Nanobody variants against a streptococcal DUF6881 protein

The target is a DUF6881 domain-containing protein from Streptococcus, possibly just one domain of it.

Target sequence: MKYYRTYWLQDKPDFPTWIFSEVGIDRLDTRRLEIFNNGSAKYFDSRTPFEIGVSQYPENLDELNDGGELFIKEITLEEFEEALSHYDLNSILS

Starting nanobody (VHH): QWQLVESGGGLVQAGGSLRLSCTASGFTVSKHNNAWYRQTAGNEREWVAFIDEFGSPEYAKSVKGRFTISRDNAKNTVYLQMNSLKPEDTAVYYCATMVNLNASNILETYWGQGTPVTVSS

The site spans the target's strand residues R5, Y7, W18 and F71 to K73, loops carrying L9 to D11, N37 and N38, and a helical edge around D62 to D66. The nanobody meets it with CDR2, CDR3, a little of CDR1 and some framework. Numbering is sequential along each chain and follows no antibody scheme.

All structures and outcomes here come from computation, with no laboratory measurement behind them. Each design makes one or two swaps in the parent, the best design so far, and is compared with it.

1. What happens when the binder takes N100->F and L107->V together in CDR3? Prediction: Computed affinity is much lower, and the parent stays. In the parent, N100 hydrogen-bonds to target Y7 and rests against it, while L107 lies along target L9, Q10 and D11. The variant cannot be placed reliably. A bulky ring may crowd position 100, or valine may fall short of the loop, but the two effects cannot be separated.

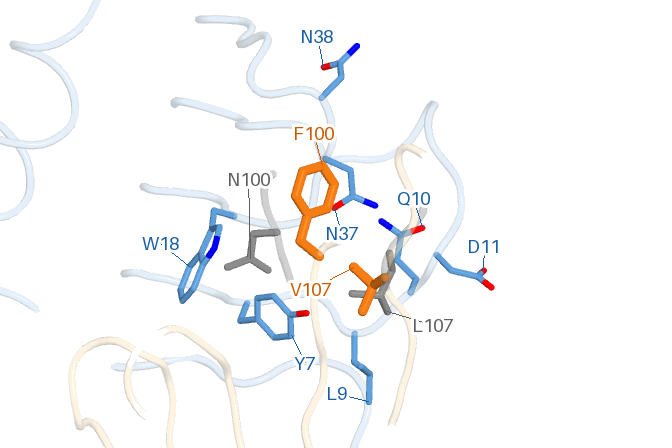
N100->F and L107->V near target Y7, L9, Q10 and D11, with old side chains gray, new ones orange and target residues blue. In every panel, a dashed line is a polar contact in that particular model; the description keeps to bonds found in a majority of the models.

2. What about N100->P alone? Prediction: Modelled affinity is about the same, so the swap is not kept. Proline gives up the contacts with target Y7 and sits against target N37. Nearby, binder L101 loses its backbone hydrogen bond to N37, and binder N105 no longer leans on that residue. The hydrogen bond to Y7 thus appears dispensable, at least when the replacement is compact.

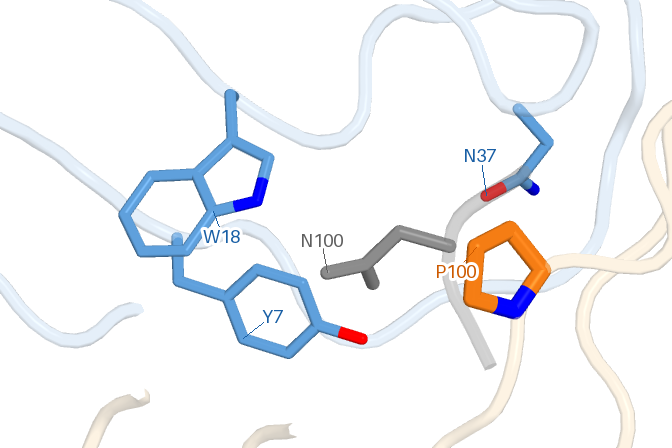
N100->P beside target Y7, W18 and N37.

3. How does the binder fare with D52->I in CDR2 and N102->Q in CDR3? Prediction: The pair gives far lower predicted affinity and is dropped. The parent's D52 forms a salt bridge with target R5 and touches W18, while N102 bonds backbone to backbone with target N37. No dependable structure emerges for the variant. Removing the charge opposite R5 is a plausible cause, although this design does not isolate it.

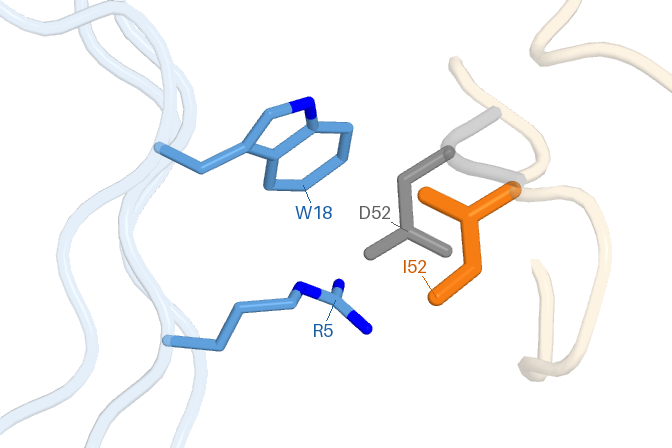
D52->I beside target R5 and W18.

4. What does F54->S do in CDR2? Prediction: Affinity is expected to be much lower, so phenylalanine stays. Its ring lies against target R5 and W18, whose flat guanidinium and indole groups make good partners for an aromatic side chain. With serine, the binder's position is uncertain. Presumably such a small, polar residue cannot cover the same surface.

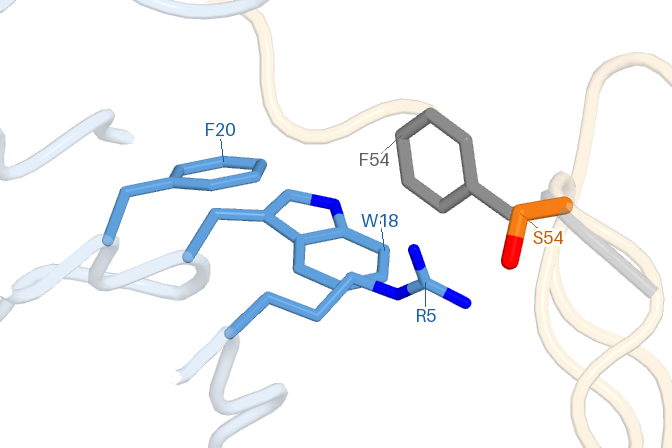
F54->S, laid onto the parent's pose, with target R5, W18 and F20.

5. And S56->E, a little further along CDR2? Prediction: Here too the computed affinity is far lower, and the parent is retained. S56 hydrogen-bonds to target R5 and nestles against K73. An acid looks attractive beside these basic residues, yet the variant yields no trustworthy pose. The longer side chain may fit poorly where serine makes a short-range bond.

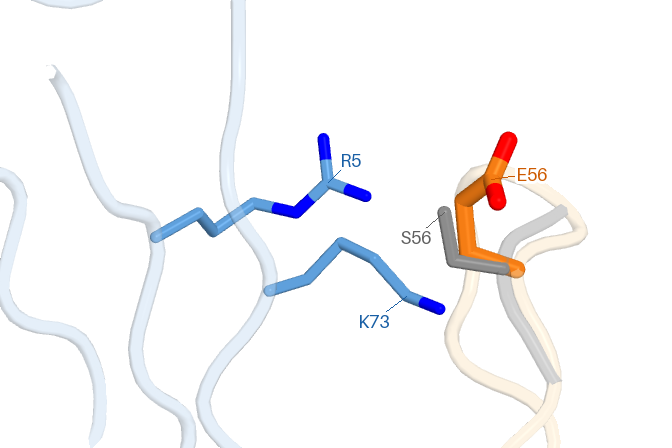
S56->E with target R5 and K73.

6. Back in CDR3, what follows from I106->R? Prediction: Modelled affinity is higher, and this design becomes the parent. Isoleucine only grazes target N37, arginine only grazes D11 and N37, and binder N105 loses its packing against N37. These contacts do not explain the gain. Perhaps a side chain with a polar end suits this lightly engaged position better than a purely hydrophobic one.

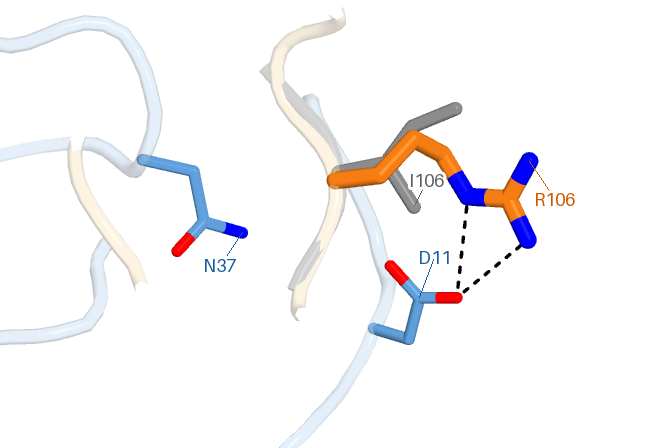
I106->R near target D11 and N37.

7. With R106 in place, how does E58->Y in CDR2 compare? Prediction: It brings much higher predicted affinity and is carried forward. Glutamate lies against target N65 and F71, whereas tyrosine extends along the strand over F71, I72 and K73. Binder K61 also regains a salt bridge with target E63, seen in the starting design. A ring probably suits the nonpolar parts of this strand better than a carboxylate does.

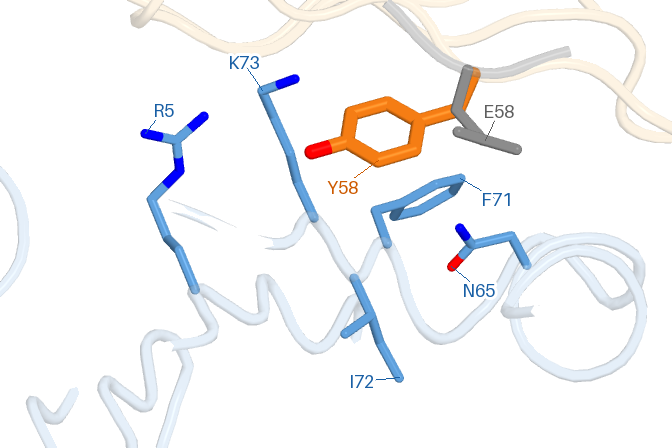
E58->Y with target N65, F71, I72 and K73.

8. What is the effect of L107->H in CDR3? Prediction: Expected affinity is lower, and leucine remains. In this parent, L107 touches target D11 and hydrogen-bonds to it through the binder's backbone. Histidine contacts L9, Q10 and D11 and bonds to the backbone of Q10 instead. Touching more of the loop need not help: the lost bond to D11, or the cost of partly burying a polar ring, may outweigh it.

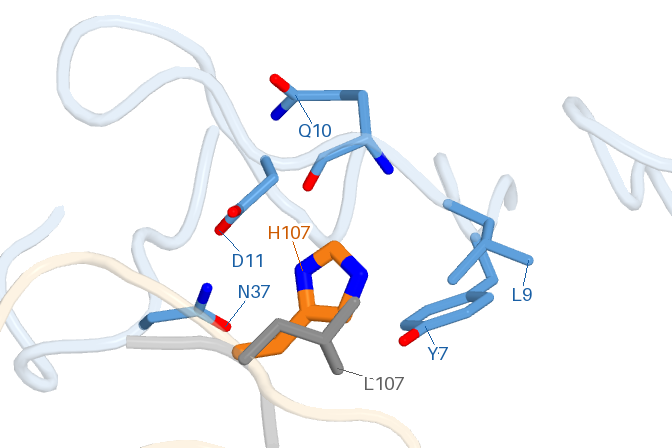
L107->H beside target L9, Q10 and D11.

9. What comes of adding a hydroxyl in CDR2, with F50->Y? Prediction: Computed affinity comes out far lower, and the swap is discarded. Both rings sit against target Y7 and F71, so the visible changes lie elsewhere. Binder N33, Y58 and K61 lose contacts with target Y7, K73 and E63, respectively, while binder W47 reaches G67 and binder K64 pairs with D66. One reading is that the hydroxyl finds no partner in this aromatic patch and disturbs the fit.

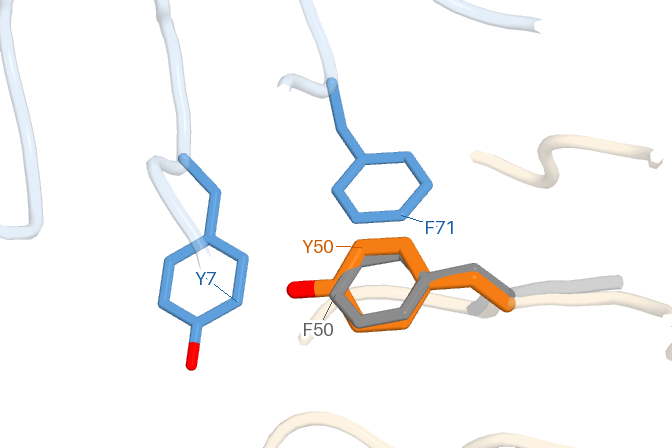
F50->Y with target Y7 and F71.

10. How about F50->W at the same position? Prediction: There is little change in modelled affinity, and the parent keeps F50. Tryptophan retains target Y7 and F71 and adds L9. Binder K64 gains a salt bridge to D66, and R106 a backbone bond to N37, but Y58 leaves K73 and K61 loses its polar links to E63 and D66. Since a larger ring is tolerated, tyrosine's trouble seems to be its hydroxyl more than its size.

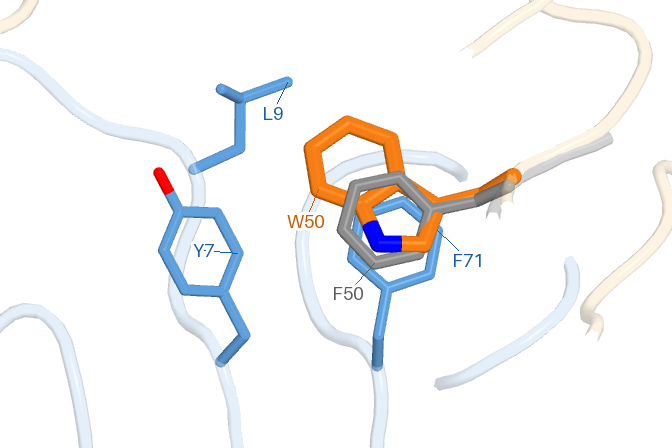
F50->W with target Y7, L9 and F71.

11. Where does R106->Y in CDR3 leave the binder? Prediction: Its predicted affinity is essentially unchanged, so arginine stays. In the current parent, R106 forms a salt bridge with target D11. Tyrosine instead leans on target P13 and bonds through its backbone to N37, while binder N33 loses contact with Y7 and L107 loses its bond to D11. The salt bridge appears replaceable by other interactions.

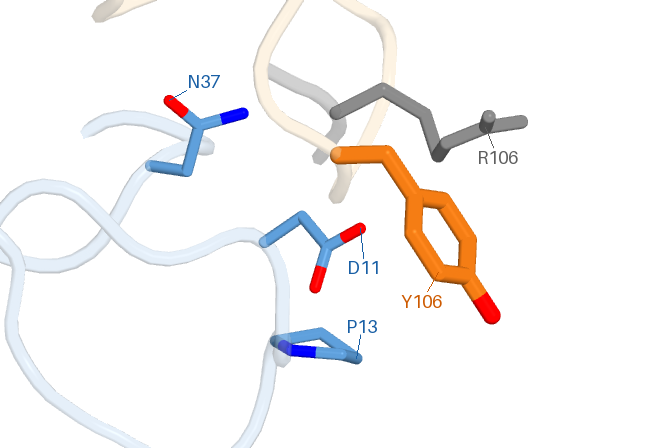
R106->Y near target D11, P13 and N37.

12. What if S56->E and N102->Q are combined in this parent? Prediction: Together they give lower computed affinity, and neither is kept. E56 stays against target K73 and forms a salt bridge with it, but serine's hydrogen bond to R5 is gone. Q102 touches target N38, as N102 now does. Losing the bond to R5 would fit design 5, although glutamine may share the responsibility.

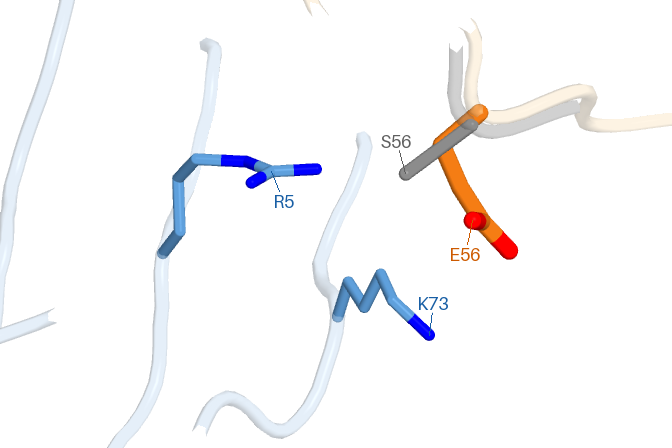
S56->E beside target R5 and K73.

13. What happens with D52->N, from acid to amide, in CDR2? Prediction: Much lower affinity is expected, and aspartate is retained. D52 pairs with target R5 and rests on W18, while the asparagine variant has no reliable placement. Because asparagine keeps nearly the same shape without the charge, this single swap points to the salt bridge as the feature that matters.

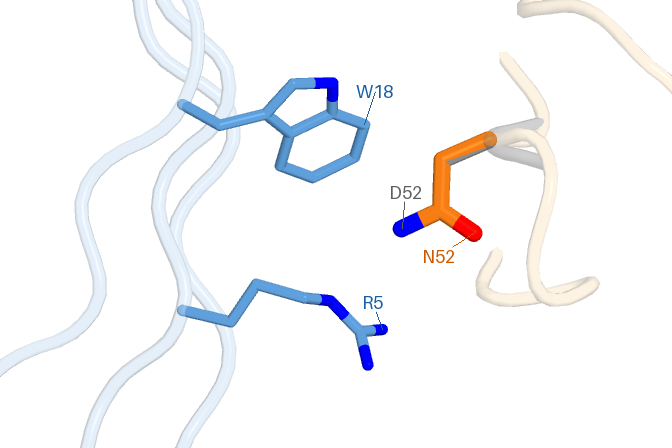
D52->N, laid onto the parent's pose, with target R5 and W18.

14. How does CDR3 respond to N102->V? Prediction: Modelled affinity is lower, leaving the parent in place. Both residues lie against target N38, so the contacts offer no explanation. Valine branches close to the backbone and might favor a different loop shape, but that is conjecture.

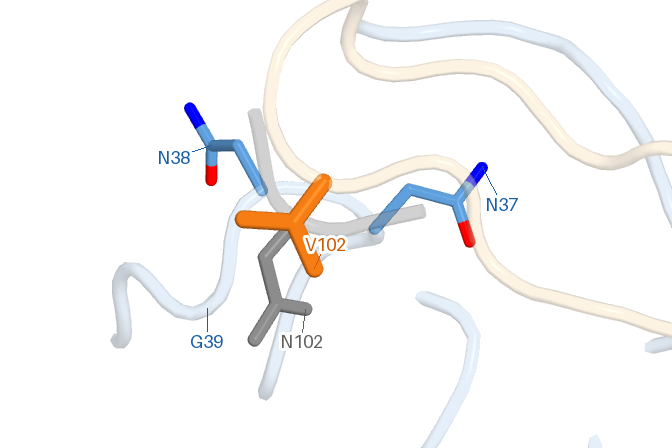
N102->V near target N37, N38 and G39.

15. What do Y58->F in CDR2 and N105->G in CDR3 do together? Prediction: This design has higher predicted affinity and becomes the parent. F58 keeps target F71 and I72 and exchanges K73 for N65. N105 rests on target P13 and N38 and bonds to the backbone of N38, whereas glycine merely brushes N37 and N38. Binder K61 also loses its salt bridge to E63. The contacts give no clear reason for the gain; a less polar ring or a freer loop could help, and neither swap can be credited alone.

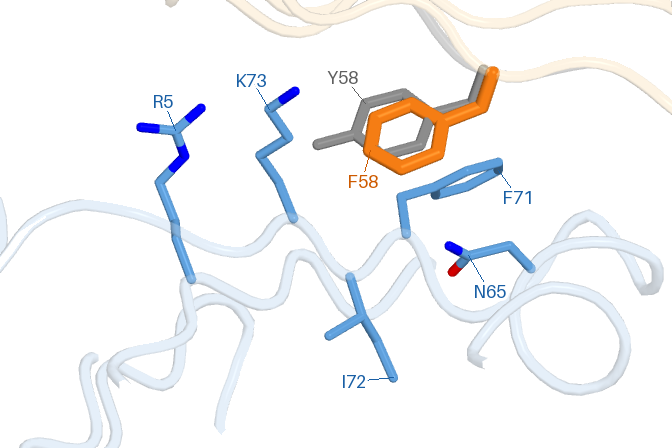
Y58->F with target N65, F71, I72 and K73.

16. What does F58->P do to this parent? Prediction: Computed affinity is far lower, so F58 stays. Phenylalanine covers target N65, F71 and I72, and the proline variant cannot be positioned with confidence. Proline lacks both the ring's reach and a backbone NH, so it may uncover the patch and distort the binder locally.

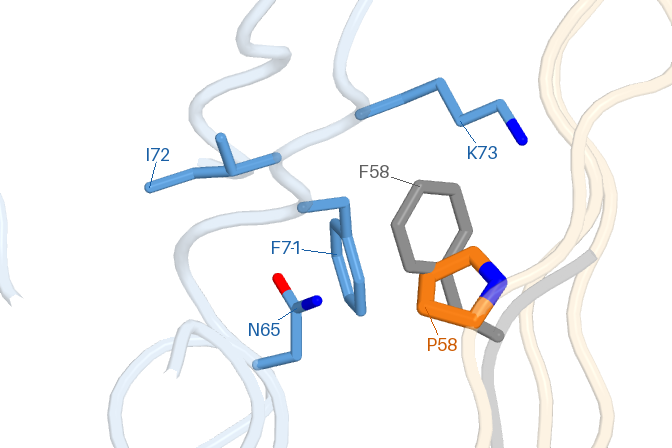
F58->P with target N65, F71, I72 and K73.

The best design overall is design 15, which carries E58->F, N105->G and I106->R relative to the start. Its predicted affinity is much higher than the starting nanobody's, and its interface is modelled with confidence.

Final sequence: QWQLVESGGGLVQAGGSLRLSCTASGFTVSKHNNAWYRQTAGNEREWVAFIDEFGSPFYAKSVKGRFTISRDNAKNTVYLQMNSLKPEDTAVYYCATMVNLNASGRLETYWGQGTPVTVSS

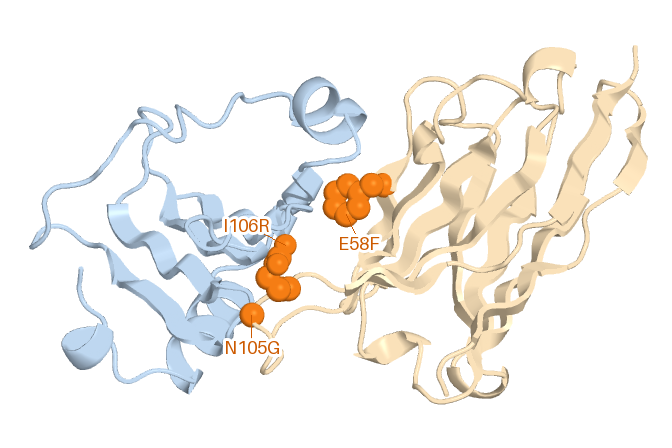
The whole final complex, with the target pale blue, the binder pale orange and side chains that differ from the start as orange spheres.

What, then, does this target want? The predictions favor a CDR2 that lays aromatic rings on the target's strands: F54 against R5 and W18, phenylalanine or tryptophan at 50 against Y7 and F71, and phenylalanine or tyrosine at 58 against F71 and I72. They also favor serving target R5 with a negative charge from D52 and a hydrogen bond from the small S56. Framework W47 and K61 contact the region around target D66, though no swap tests them.

In CDR3, the predictions favor keeping N102 beside target N37 and N38, and L107 beside L9 and D11. Position 100 accepts asparagine or proline, 106 does about equally well with arginine or tyrosine, and glycine at 105 is supported only in company with F58. The choices to avoid in the binder are a neutral residue at 52, serine at 54, tyrosine at 50, glutamate at 56 or 58, proline at 58, valine at 102 and histidine at 107.